Editing a nanobody against a Vibrio DUF3019 protein

The target is a DUF3019 domain-containing protein from Vibrio.

Target sequence: MTVPILLALFSLSGQGAVLDTPNYIVDIELHCAEGNVSCDNVTYKGVSKRSSNQIILKGHTLHRSCSDGKTPCQFVGYEFVNGKVQYRVFETGLLQVKNNHGVTLIEEQGQWNYDSTSGKE

Starting nanobody, numbered sequentially along the chain: EVQLQESGGGLVQAGGSLRLSCAASGSIDTVLLMGWYRQAPGKQREVVAVIFSSGIIAYVDSVKGRFTISRDNAKNTVYLQMNSLKPEDTAVYYCNVILNLREIRSEWGKGTLVTVSS

A model of the two together, with the target as the first chain:
């Protein structure tokens, strides 16, 4: 039996991006249908460079509102929650982690990598 | 359930090469991440190279250009080709996978020792 047509037609393989920061490697994968403005099924896979710590979180795309205050307009990144700790990965490549008191635990600028096989400049 | 067996470690002179293998018993199609870690004496275990389920590969800076991670899905095997080895690469190397089965689980191999003599 071959791979089901549904899996082949709706596969999300290759829809990832990896953020490489000084102390972390972070993979972001979206598990939503193509063409959606926002996504509530995003997976964060974090790997510490300095230890064996690994974390897997689920989250959503993060948007600013349009001028009407209601409509999602500007995509700014991704947001994940681990208990009371907030993780944000911005489209600019900033990784930011804050506790429930607003204290920044991690803030690191990284570089995005979208294709490991490199058809790159 | 997945079991990991590493092989290919040993003693090599600086500038030499080794290829580590990690055979997985069971399907690795549910793998979220595959990777190689290492632990030098007196240090914490640290990441060397990872392959994400997207196919994107990342390396730590100290091994970029010298080490290559790859996999052969037909053999359920992950490799780490290590070239231009240096004495500071001496460590126990561990294969790691993160799986999404009934729950997310991290599985580790038993480790294989790499010793690089000057």
């Amino acid at each position: 039996m071959t791979v089901p047509i549904l899996l082949a037609l709706f596969s999300l393989s290759g829809q990832g991006a990896v953020l490489d920061t000084p102390n972390y490697i972070v993979d972001i994968e979206l598990h939503c249908a193509e063409g959606n403005v926002s996504c509530d099924n995003v997976t964060y896979k974090g790997v510490s460079k300095r230890s064996s710590n690994q974390i897997i979180l689920k989250g959503h795309t993060l948007h600013r509102s349009c001028s009407d205050g209601k409509t999602p307009c500007q995509f700014v990144g991704y947001e994940f929650v681990n208990g009371k700790v907030q993780y944000r990965v911005f489209e600019t490549g900033l990784l930011q982690v804050k506790n429930n008191h607003g204290v920044t635990l991690i803030e690191e600028q990284g570089q995005w990598n979208y294709d490991s096989t490199s058809g790159k400049e | 359930e997945v079991q990991l067996q590493e092989s290919g470690g040993g003693l090599v002179q600086a500038g030499g090469s080794l290829r580590l293998s990690c055979a997985a018993s069971g399907s690795i199609d549910t793998v979220l991440l595959m990777g190689w870690y290492r632990q030098a004496p007196g240090k914490q275990r640290e990441v060397v190279a990872v392959i994400f389920s997207s196919g994107i590969i990342a390396y730590v800076d100290s091994v970029k250009g010298r080490f290559t991670i790859s996999r052969d899905n037909a053999k359920n095997t992950v490799y780490l080709q290590m070239n231009s080895l240096k004495p500071e690469d001496t460590a126990v190397y561990y294969c790691n996978v993160i799986l999404n089965l009934r729950e997310i689980r991290s599985e580790w191999g038993k480790g294989t020792l790499v010793t690089v003599s000057s």

All structures and binding effects here are computed predictions, and none is an experimental finding.

Round 1. In the model, does I98N/S106T tighten or loosen the complex relative to the starting template? Prediction: It loosens it, and no reliable pose emerges. In the binder's CDR3, I98 lies against target Q54 and I56, while S106 hydrogen-bonds to Q54. Polar asparagine may suit that greasy contact poorly, but either edit could be responsible.

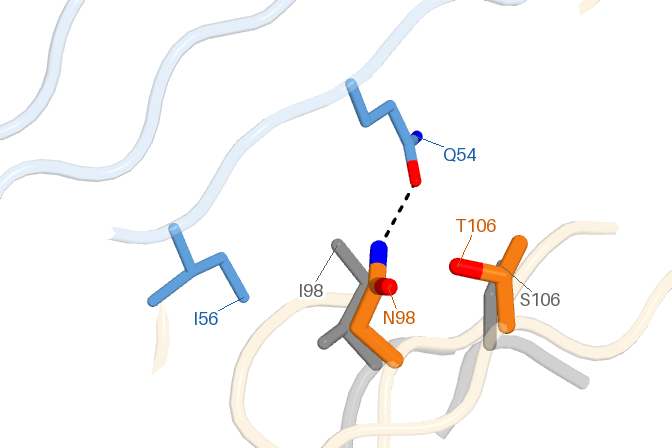
I98N/S106T near target Q54 and I56, with old side chains gray, new ones orange and target residues blue. Here and below, any dashes link polar atoms that lie close in one sampled model; the description keeps to bonds found in a majority of the models.

Round 2. Does L32R/S54I help, hurt or make no difference? Prediction: It hurts badly, leaving the binder's placement uncertain. L32 in CDR1 touches target K45 and shares a backbone hydrogen bond with it, and S54 in CDR2 grazes target D27 and E29. Arginine beside lysine and isoleucine beside acids both look like mismatches, though their effects cannot be separated.

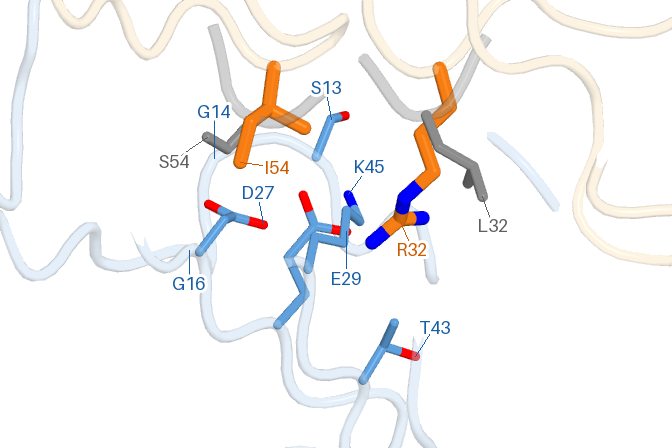
L32R/S54I laid onto the earlier pose, near target D27, E29 and K45.

Round 3. Imagine a binder that differs from the template only by I56L. How would its affinity compare? Prediction: Higher. This CDR2 residue keeps its contacts with target A17 and V18 and now reaches S116. Leucine is similarly hydrophobic but branches farther from the backbone, which may fit better. The template takes on L56.

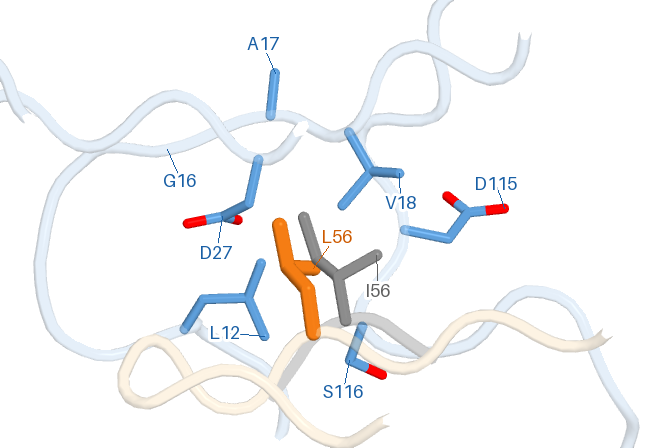
I56L with target A17, V18 and S116.

Round 4. Could F52Y/S53N cost the binder some of its grip? Prediction: Yes, a great deal, and the model finds no convincing pose. In CDR2, F52 rests on target V18, I25, D27 and K45, while S53 hydrogen-bonds to E29 and K45. Both replacements are larger, and either might crowd this site.

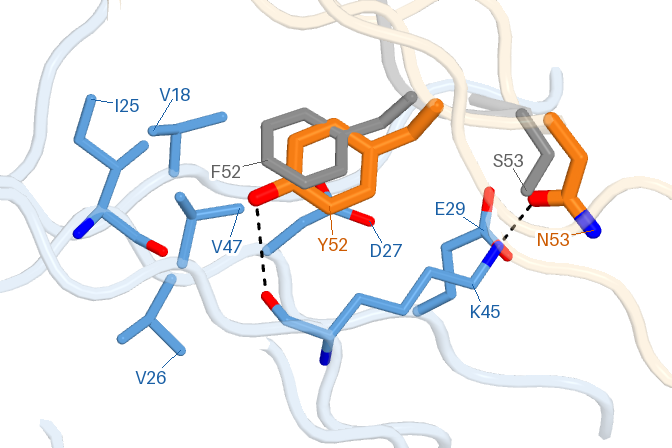
F52Y/S53N among target V18, I25, D27, E29 and K45.

Round 5. Is G55R better, worse or the same for binding? Prediction: Better. The contacts offer little explanation, since this CDR2 position only brushes target S116 as glycine and D115 as arginine. Next door, binder L56 trades target S116 for G16. Added positive charge near acidic target residues may help. R55 is carried forward.

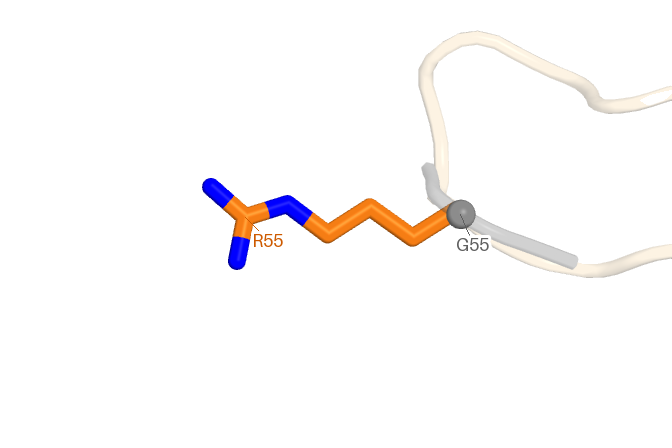
G55R, with no target residue close enough to be drawn.

Round 6. Is the I104R variant a stronger or weaker binder than the template? Prediction: Much weaker, with no dependable pose. I104 in CDR3 makes a hydrophobic contact with target I56, and a long, charged side chain is probably a poor substitute there.

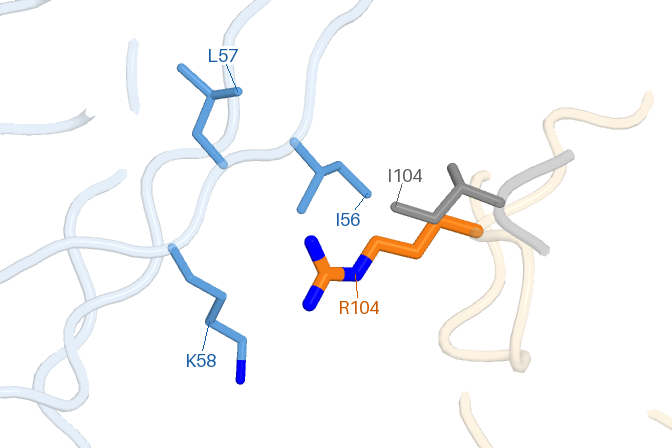
I104R beside target I56, L57 and K58.

Round 7. Does R55L tighten or loosen the modelled complex? Prediction: It loosens it greatly, and the binder can no longer be placed with confidence. R55 only skims target D115, so direct contacts do not account for so large a drop. Losing the charge may contribute.

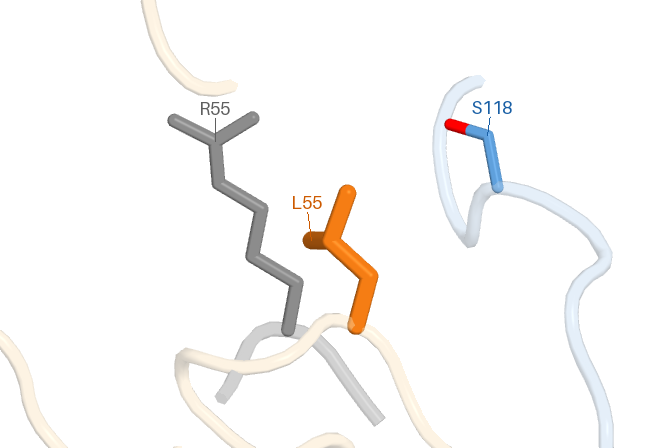
R55L near target S118.

Round 8. How does L56R rate: helpful, harmful or neutral? Prediction: Helpful. Arginine keeps leucine's contacts with target G16, A17 and V18 and extends to D115 and S116. It also forms a salt bridge with target D27 and a hydrogen bond to the I28 backbone. Its hydrocarbon stem can do leucine's job while its charged tip finds polar partners. That apparently outweighs the loss of hydrogen bonds from binder S53 and S54 to target E29, and of the contact between binder V47 and target V47. R56 joins the template.

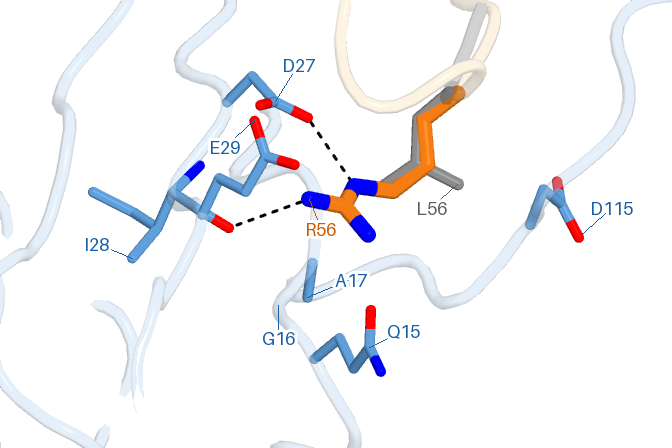
L56R with target G16, A17, D27, I28 and D115.

Round 9. Suppose the only change is F52N. How would affinity compare with the template's? Prediction: Far lower. Asparagine hydrogen-bonds to target D27 but gives up the ring's contacts with V18, I25 and K45. The pose shifts, bringing binder L33 against target D27 and K45 and pulling binder S54 off D27 and E29. The new polar bond seems a poor trade for broad aromatic packing.

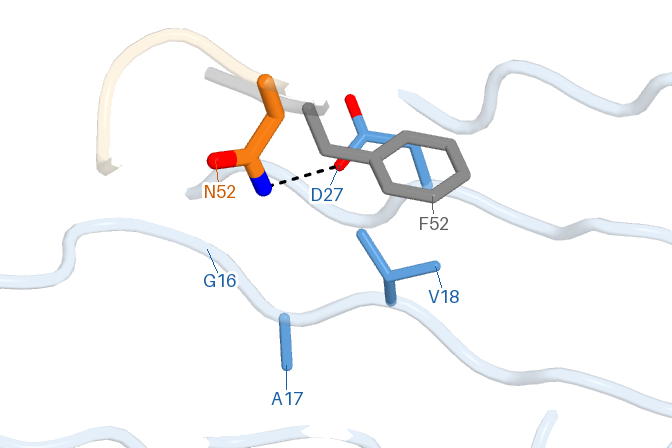
F52N near target V18 and D27, with the old binder laid onto the new pose.

Round 10. With R56 in place, could R55L weaken the grip? Prediction: No, it stays about as before. R55 now just grazes target T117 and S118, and leucine finds no lasting partner. In the framework, binder R45 and V47 gain backbone hydrogen bonds to target S51 and K49, while Y37 leaves target S52. The contrast with round 7 suggests that R56 makes its neighbour's charge dispensable. The template keeps R55.

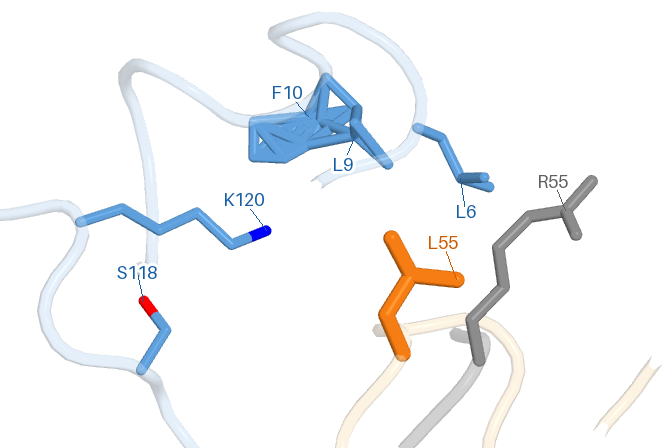
R55L with target L9, F10, S118 and K120.

Round 11. Does L33I/I98L bind better than the template, worse or the same? Prediction: Better. In CDR1, L33 hardly reaches the target, whereas I33 nestles against its K45, V47 and I56. L98 keeps the contacts with target Q54 and I56. Binder V47 and F52 both pick up target V47, and binder V47 gains a backbone hydrogen bond to K49, although S106 loses its bond to target Q54. Closer hydrophobic packing is a plausible cause, but neither edit can be credited alone. Both enter the template.

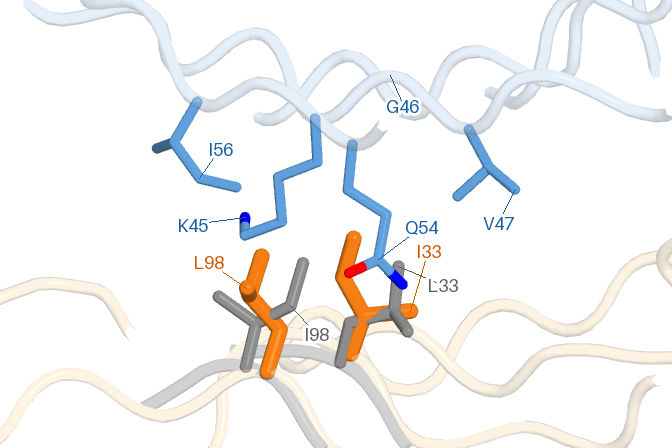
L33I/I98L against target K45, V47, Q54 and I56.

Round 12. Does Y59S make a stronger or weaker binder? Prediction: Neither, it is about on par. Tyrosine and serine at this CDR2 position both make only glancing contact with target D20, so the ring probably contributes little. Y59 stays.

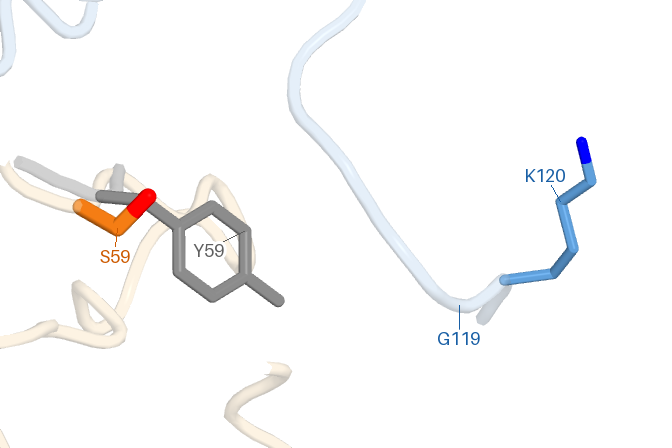
Y59S near target G119 and K120.

Round 13. In the model, does I57K tighten or loosen the complex? Prediction: Neither, it is essentially unchanged. I57 in CDR2 brushes target S116 and G119, and lysine merely brushes V18, forming no salt bridge. Binder V47 loses touch with target V47 at no evident cost. The template retains I57.

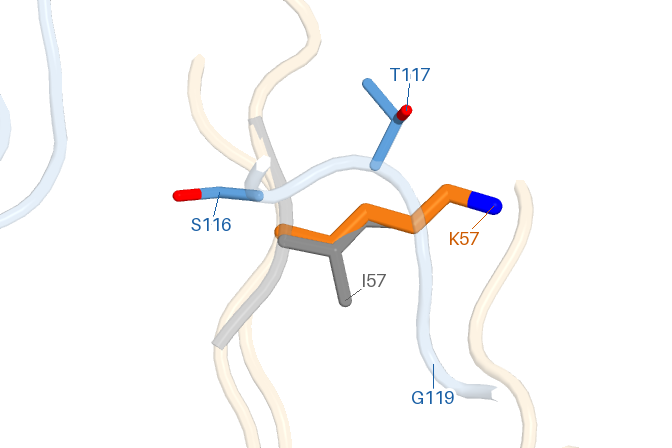
I57K near target S116, T117 and G119.

Round 14. Is R55G a help, a hindrance or neutral? Prediction: Neutral. Arginine's faint contact with target S116 disappears, and glycine makes no steady one. Undoing the round 5 edit now costs little, again suggesting that position 55 matters less once R56 is present. The template still carries R55.

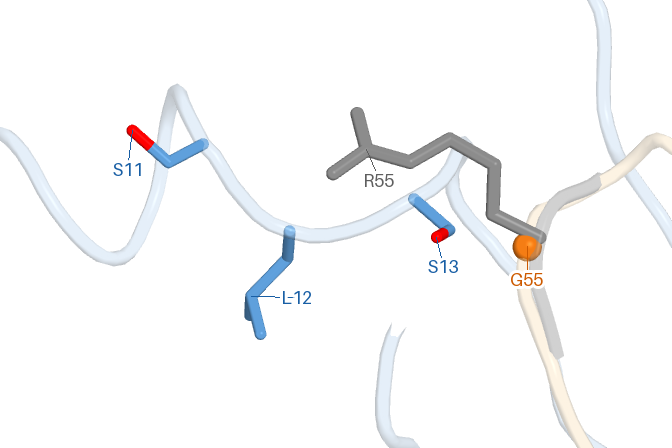
R55G near target S11, L12 and S13.

Round 15. Picture the template with S54N/Y59F. How would its affinity compare? Prediction: Lower. N54 keeps serine's hydrogen bond to target D27 and adds one to E29, while F59 stays as peripheral as tyrosine. Elsewhere, binder V50 gains target I25 and S106 regains target Q54, but Y37 loses its hydrogen bond to Q54, F52 leaves target V18, and the two V47 residues part. Since position 59 tolerated serine, the bulkier N54 is the likelier culprit, though it is not tested alone.

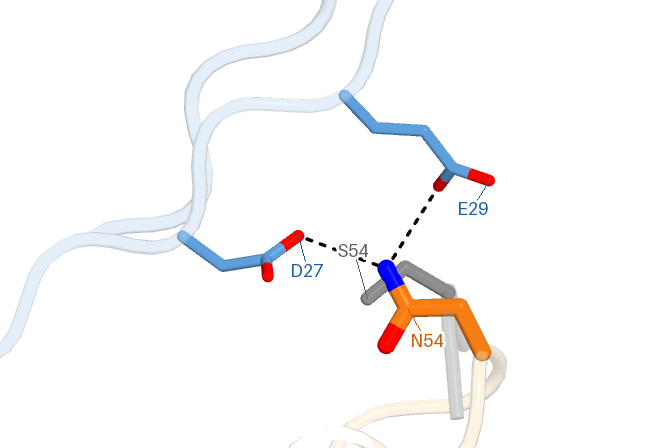
S54N beside target D27 and E29.

Round 16. Could I33Q cost the binder some of its hold? Prediction: Yes, the hold loosens sharply. Isoleucine sits snugly against target K45, V47 and I56, whereas glutamine only skims K45, V47 and Q54. Binder S106 recovers its hydrogen bond to target Q54, which does not compensate. This patch appears to need a hydrophobic partner.

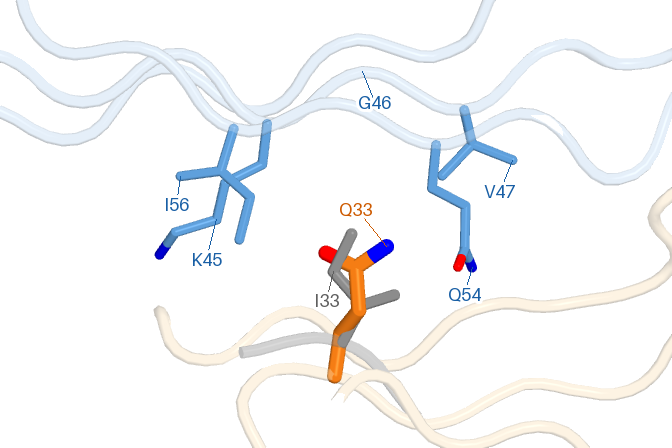
I33Q with target K45, V47, Q54 and I56.

Round 17. Is F52W better, worse or the same for binding? Prediction: Worse. Tryptophan keeps target V18, I25, D27 and K45, adds V26 and hydrogen-bonds to the K45 backbone. However, it gives up target V47, which binder V50 now touches, and binder S54 slips off target E29. The larger ring may disturb the surrounding fit, though the contacts do not settle this.

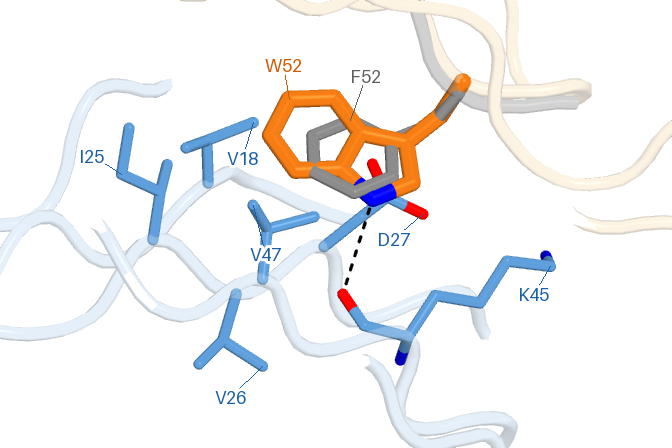
F52W among target V18, I25, V26, D27, K45 and V47.

The best design is the round 11 template, L33I/G55R/I56R/I98L. It is predicted to bind far better than the starting nanobody, with a confidently modelled interface.

Final sequence: EVQLQESGGGLVQAGGSLRLSCAASGSIDTVLIMGWYRQAPGKQREVVAVIFSSRRIAYVDSVKGRFTISRDNAKNTVYLQMNSLKPEDTAVYYCNVLLNLREIRSEWGKGTLVTVSS

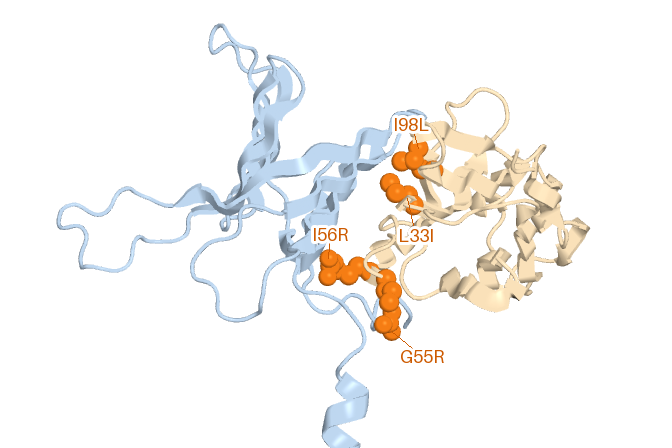
The final complex, with the target pale blue, the binder pale orange and side chains that differ from the start as orange spheres.

The predictions favor a binder that covers the target's exposed strands with well-fitting hydrophobic side chains. Phenylalanine at binder position 52 spans target V18, I25 and V47, and isoleucine at 33 meets target K45, V47 and I56. Binder L32, L98 and I104 complete the cover over target I56.

Around that core, the model favors arginine at 56 to pair with target D27, and retains small serines at 53 and 54 that hydrogen-bond to target K45 and D27. Binder Y37 and N96 bond to target Q54 and K64 pairs with target D20, though no edit tests these. In this final setting, binder positions 55, 57 and 59 tolerate the single edits tried.

The predictions argue against polar or charged replacements at 33, 52 and 104, against a larger ring at 52 and, less certainly, against enlarging the serines at 53 and 54. An extra hydrogen bond is not expected to pay when it comes at the expense of packing.